The target is 1857_t:CDS:1 from Diversisporales, possibly one domain of it: MYFRYINEEHPGITIEQITGKATELEVESCENISSVKRKFQDKEGIEPENQRLIFKDKPLDDKKMLSEYNIKNGDTLHLVVRLRGGSN

The starting nanobody, numbered sequentially along its chain: DVQLQESGGGLVQAGGSLRLSCAASGSVSSFFQMGWWRQAPGKEREFVARIDDDGNTELADSVKGRFTISIDSAENTLALQMNRLKPEDTAVYYCFAVDDGLYWGQGTQVTVSS

Computed backbone of the complex, before any changes:
Amino acid sequence: MYFRYINEEHPGITIEQITGKATELEVESCENISSVKRKFQDKEGIEPENQRLIFKDKPLDDKKMLSEYNIKNGDTLHLVVRLRGGSN
Amino acid sequence: DVQLQESGGGLVQAGGSLRLSCAASGSVSSFFQMGWWRQAPGKEREFVARIDDDGNTELADSVKGRFTISIDSAENTLALQMNRLKPEDTAVYYCFAVDDGLYWGQGTQVTVSS
């Protein structure tokens, strides 16, 4: 009995920068924060050490999983990034 | 625990200038980033400007060329110089600071009359 109907659900989250710019990422609940930062780096070119991820006004620890913060599909995380160079 | 207090708001005629200040309980130069949001009645918060611990700045496109963000080390304050003000700049302006978490003040009202 083969099925086409598989339980494939990839939680999507929104990374909203303090500027209001929003980036959607596909993530898994077991994924840790450092992995999320690397995914953001892949899309936006910002090194993880220049990223501060925040959920409900609390900082997220790189070593913890999204599930440990009760972050679910459709949630928004706030990101503050260090600026590079003197732009206006 | 970081405490932020904004000042310098008020009523100003279009084309005028105001300087906002934000006092912090810690050293303003030690935060990962500081900056300003604003919120007009019935609207979501809008980013205005930010400055990081390396002194790099970014301003929203709507205020670029009119606003300047800076650190005043002598007063230990974050400053926002607002020039050529327009009625659409009317809002409550909030200071924010980032270290491990995100902190914000109580806001100061800026009203620009035409």

All structures and binding changes here come from a model's assessment of each variant's interface, not from measurement.

What does Asp52→Thr do in the binder's CDR2, where the aspartate rests against target Leu83 and hydrogen-bonds to its backbone? It is predicted to be very harmful. The model cannot place the variant reliably, perhaps because threonine, branched close to the backbone, cannot reproduce that bond. The starting design remains the template, the best so far and the basis for the next step.

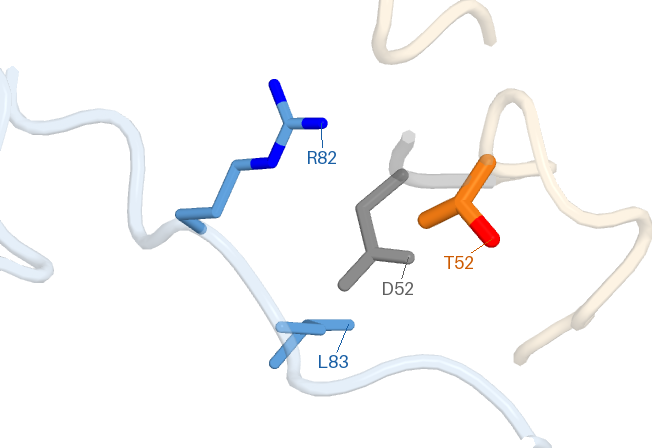
Asp52→Thr near target Arg82 and Leu83, with the old side chain gray, the new one orange and target residues blue. Throughout, dashed lines are the polar contacts of just the one model drawn; the text counts only contacts that most of the models share.

How does Thr57→Leu fare, at a CDR2 position that only grazes target Leu83? It is predicted to be neutral, and the template stays. Leucine makes the same glancing contact, so its added hydrophobic surface probably goes unused.

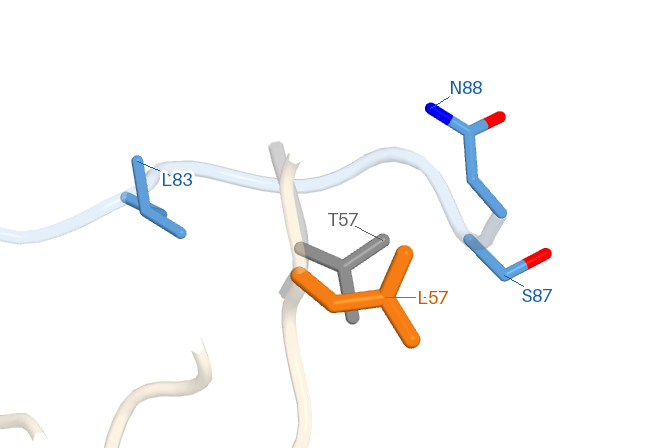
Thr57→Leu near target Leu83, Ser87 and Asn88.

What about Gln33→Tyr in CDR1, where glutamine lies against target Val80 and hydrogen-bonds to the backbone of Val81? The predicted effect is strongly negative, so the mutation is dropped. No dependable complex emerges. A rigid ring may be too bulky where a flexible amide reaches the target's strand.

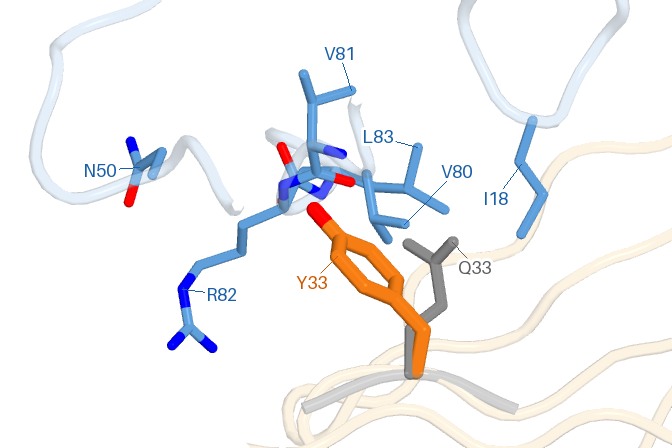
Gln33→Tyr, laid onto the earlier pose, near target Val80, Val81 and Arg82.

In CDR3, Phe96 contacts target Ile18, Asp99 brushes target Arg52, and Asp100 meets target Pro59. What follows from Phe96→Val + Asp99→Tyr + Asp100→Ile? The set is predicted to be deleterious and is discarded. Its placement is uncertain. Less cover for target Ile18 or the loss of negative charge could be responsible.

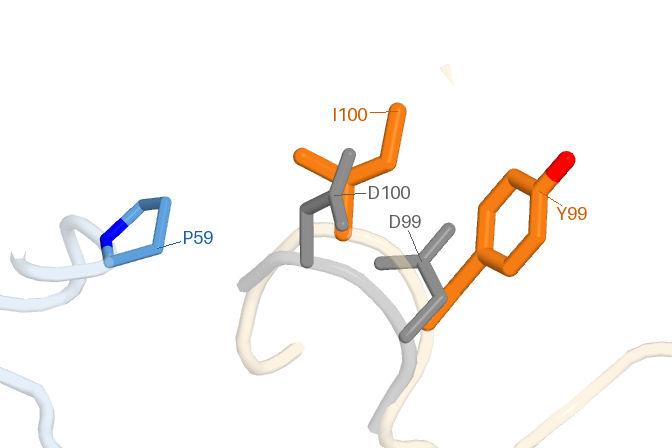
Asp100→Ile + Asp99→Tyr, laid onto the earlier pose, with target Pro59.

What happens with Asn56→Met + Thr57→Ser + Phe96→Trp, where Asn56 leans on target Leu83, Thr57 skims it, and Phe96 covers target Ile18? This step is predicted to be beneficial and becomes the template. Each position keeps its partner, and binder Asp52 gains contact with target Arg82. Methionine and tryptophan plausibly offer more nonpolar surface to the target's leucine and isoleucine, though no single mutation can be credited.

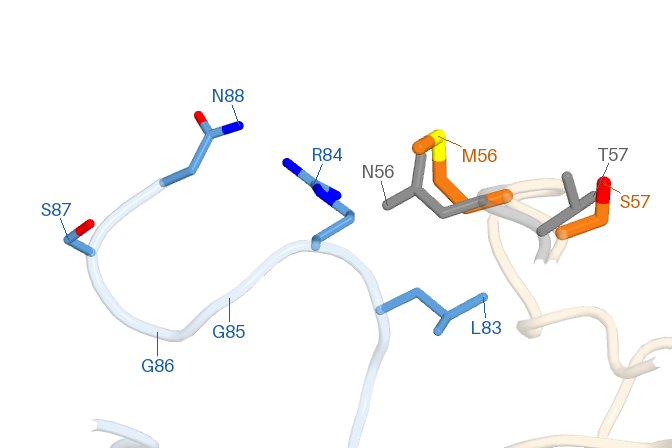
Asn56→Met + Thr57→Ser beside the target stretch from Leu83 to Asn88.

Binder Asp52 now touches target Arg82 and Leu83, Asp100 meets target Pro59, and CDR3's Leu102 sits against target Ile18 and Ile54, with a backbone hydrogen bond to target Asp57. How does Asp52→Thr + Asp100→Asn + Leu102→Arg turn out? The predicted effect is sharply negative, and the template stands. There is no trustworthy docking arrangement. Threonine's earlier result may be explanation enough, although arginine also brings charge to a hydrophobic patch.

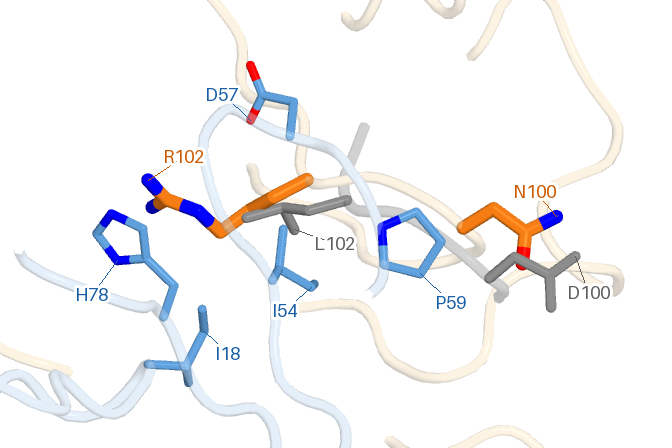
Leu102→Arg + Asp100→Asn near target Ile18, Ile54, Asp57 and Pro59.

What of Asp52→Val + Asp54→Glu + Leu102→Phe, which alters the hydrogen bond to target Leu83, a CDR2 residue grazing target Arg84, and the leucine against target Ile18 and Ile54? It is predicted to be highly deleterious and is set aside. The binder's position is unresolved. Valine is branched like threonine and has no polar group, making it a plausible but unproven cause.

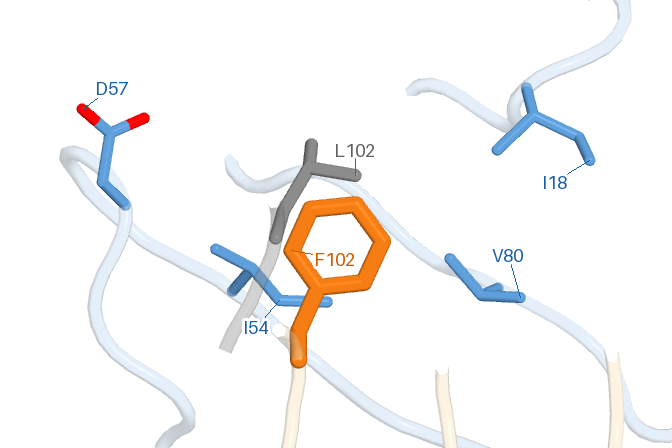
Leu102→Phe near target Ile18, Ile54, Asp57 and Val80.

CDR1's Phe32 spans target Arg52, Val80, Val81 and Arg82, Gln33 bonds to the backbone of target Val81, and CDR3's Gly101 lightly touches target Ile54, Asp57 and Pro59. What comes of Phe32→Ile + Gln33→Leu + Gly101→Thr? A large negative effect is predicted, leaving the template unchanged. With no reliable complex to inspect, losing the ring, losing the amide and crowding the glycine site all remain possible reasons.

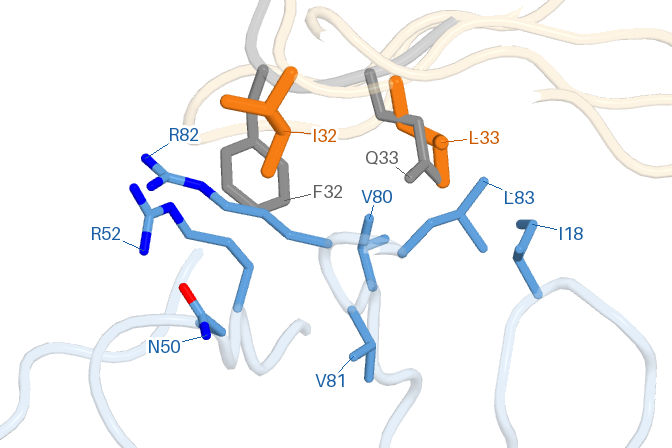
Phe32→Ile + Gln33→Leu near target Arg52, Val80, Val81 and Arg82.

What does Phe32→Leu do alone, replacing the ring that lies across target Arg52 and Val80 through Arg82? It is predicted to be harmful and is not kept. Leucine retains contact only with target Arg52. Hydrophobicity seems insufficient without the ring's reach and flat face.

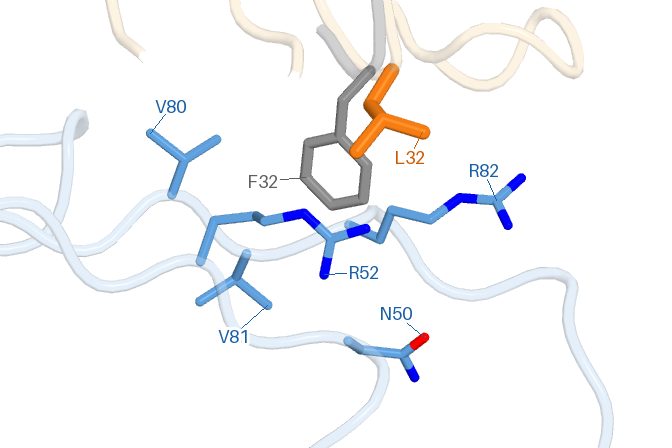
Phe32→Leu near target Arg52, Val80, Val81 and Arg82.

And Phe32→Ile + Glu58→Ser + Asp100→Phe, which changes that same ring, a CDR2 contact with target Leu83, and the contact with target Pro59? This step is predicted to be very harmful, so the template holds. Serine and the new phenylalanine keep their predecessors' partners, but isoleucine loses target Val80 and Val81. That echoes the leucine result, though the other mutations may contribute.

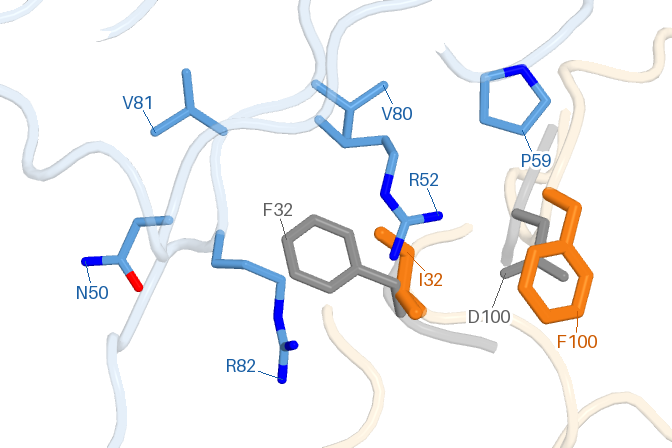
Phe32→Ile + Asp100→Phe near target Arg52, Pro59, Val80 and Arg82.

CDR2's Arg50 lies against target Ile18 and Leu83 and hydrogen-bonds to the backbone of Val81. Binder Asp54 skims target Arg84, while CDR3's Val98 contacts target Arg52 and Val80. What does Arg50→Asn + Asp54→Glu + Val98→Thr bring? The predicted effect is strongly negative, and the set is dropped. The model settles on no convincing arrangement. Asparagine may be too short, and threonine puts a hydroxyl at a largely nonpolar contact.

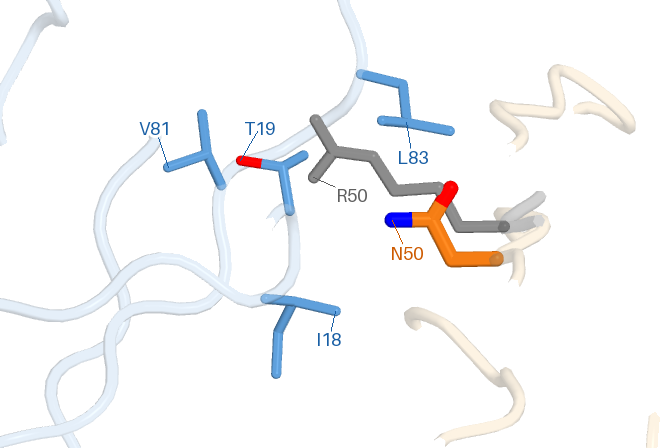
Arg50→Asn near target Ile18, Thr19, Val81 and Leu83.

How about Ser57→Tyr + Val98→Ile + Leu102→Gly, with the serine grazing target Leu83, the valine on target Arg52 and Val80, and the leucine on target Ile18 and Ile54? The combination is predicted to be severely deleterious and goes no further. Its docking is uncertain. Glycine presumably leaves the target's isoleucines uncovered, but the larger side chains elsewhere could also interfere.

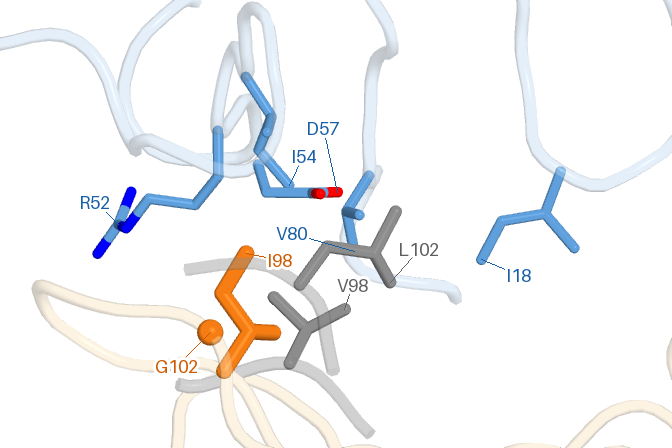
Val98→Ile + Leu102→Gly near target Ile18, Arg52, Ile54 and Val80.

What happens when Arg50→Ala shortens the side chain that links target Ile18, Val81 and Leu83? The mutation is predicted to be harmful, and arginine stays. Alanine keeps only a faint touch on target Leu83. Arginine probably matters for both its long hydrocarbon stem and its hydrogen-bonding tip.

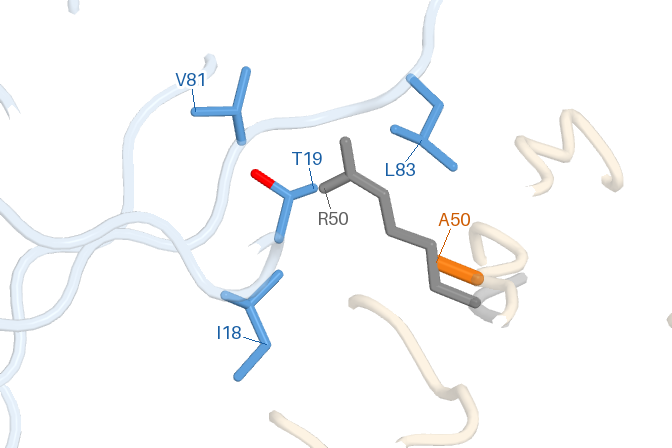
Arg50→Ala near target Ile18, Thr19, Val81 and Leu83.

How does Phe32→Asp fare, putting a charge where the ring meets target Arg52, Val80, Val81 and Arg82? The predicted effect is negative, so the template is retained. Aspartate forms a salt bridge with target Arg52 but gives up the other contacts, and binder Asp52 loses touch with target Arg82. The ion pair apparently cannot replace broad packing.

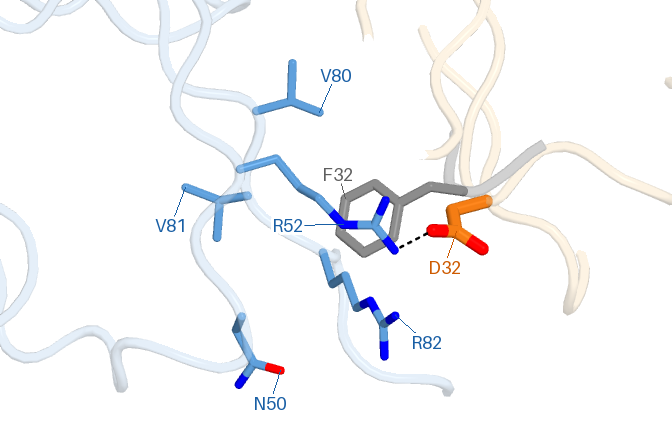
Phe32→Asp near target Arg52, Val80, Val81 and Arg82.

What does Asp99→Glu do at a CDR3 position that only brushes target Arg52? It is predicted to be helpful and joins the template. Glutamate keeps the charge and makes similarly slight contact, so the contacts do not explain the gain.

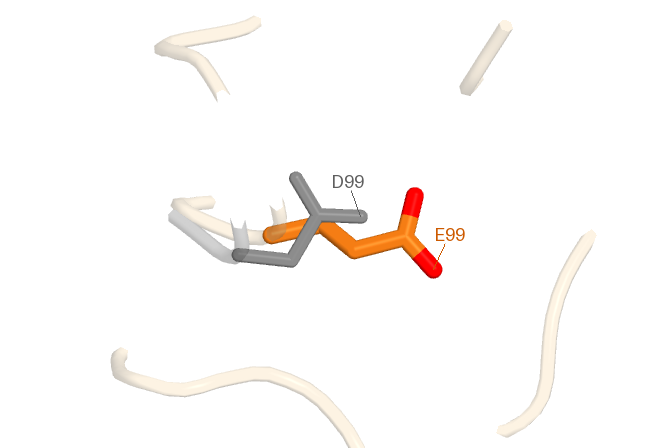
Asp99→Glu, with no target residue close enough to be drawn.

What about Asp52→Gln, where the aspartate touches target Arg82 and Leu83 and hydrogen-bonds to the latter's backbone? This is predicted to be beneficial and is carried forward. Glutamine preserves those interactions. Binder Met56 gains contact with target Gly85 and framework Trp104 hydrogen-bonds to target Asp57, while binder Glu58 leaves target Leu83. A longer, flexible polar side chain may let the binder settle differently while holding a bond that threonine and valine seem poorly suited to make.

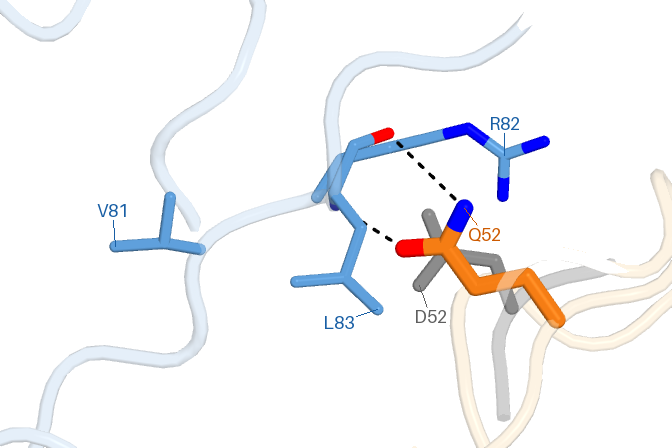
Asp52→Gln near target Val81, Arg82 and Leu83.

The best design overall carries Asp52→Gln + Asn56→Met + Thr57→Ser + Phe96→Trp + Asp99→Glu. It is predicted to bind far better than the start, with moderate confidence in its modelled interface.

Its sequence is: DVQLQESGGGLVQAGGSLRLSCAASGSVSSFFQMGWWRQAPGKEREFVARIQDDGMSELADSVKGRFTISIDSAENTLALQMNRLKPEDTAVYYCWAVEDGLYWGQGTQVTVSS

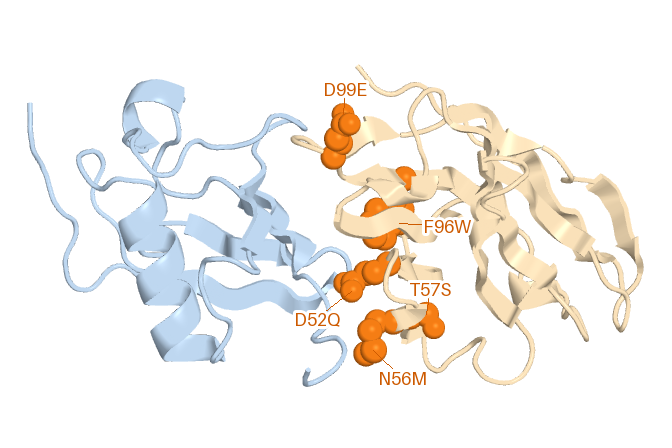
The final complex, with the target pale blue, the binder pale orange and the side chains that differ from the start as orange spheres.

What does this target want from a binder? The predictions favor close coverage of the target's Val80 to Leu83 stretch, using an aromatic ring at binder position 32, a long arginine at 50, and glutamines at 33 and 52 that hydrogen-bond to the target backbone. In the final model, binder Asp53 and Asp54 form salt bridges with target Arg82, and Met56 covers target Leu83 and Gly85. Glutamate is preferred to aspartate at binder position 99, for unclear reasons.

The favored design also shields target Ile18, Ile54 and Val80 with hydrophobic side chains: binder Trp96, Val98 and Leu102, joined by framework Trp37. The evidence here is less direct, since the first three changed only in combinations and Trp37 was never varied.

The predictions argue against trading binder Phe32 for a smaller side chain, even one that gains a salt bridge, and against shortening Arg50, putting tyrosine at 33, or placing threonine and probably valine at 52.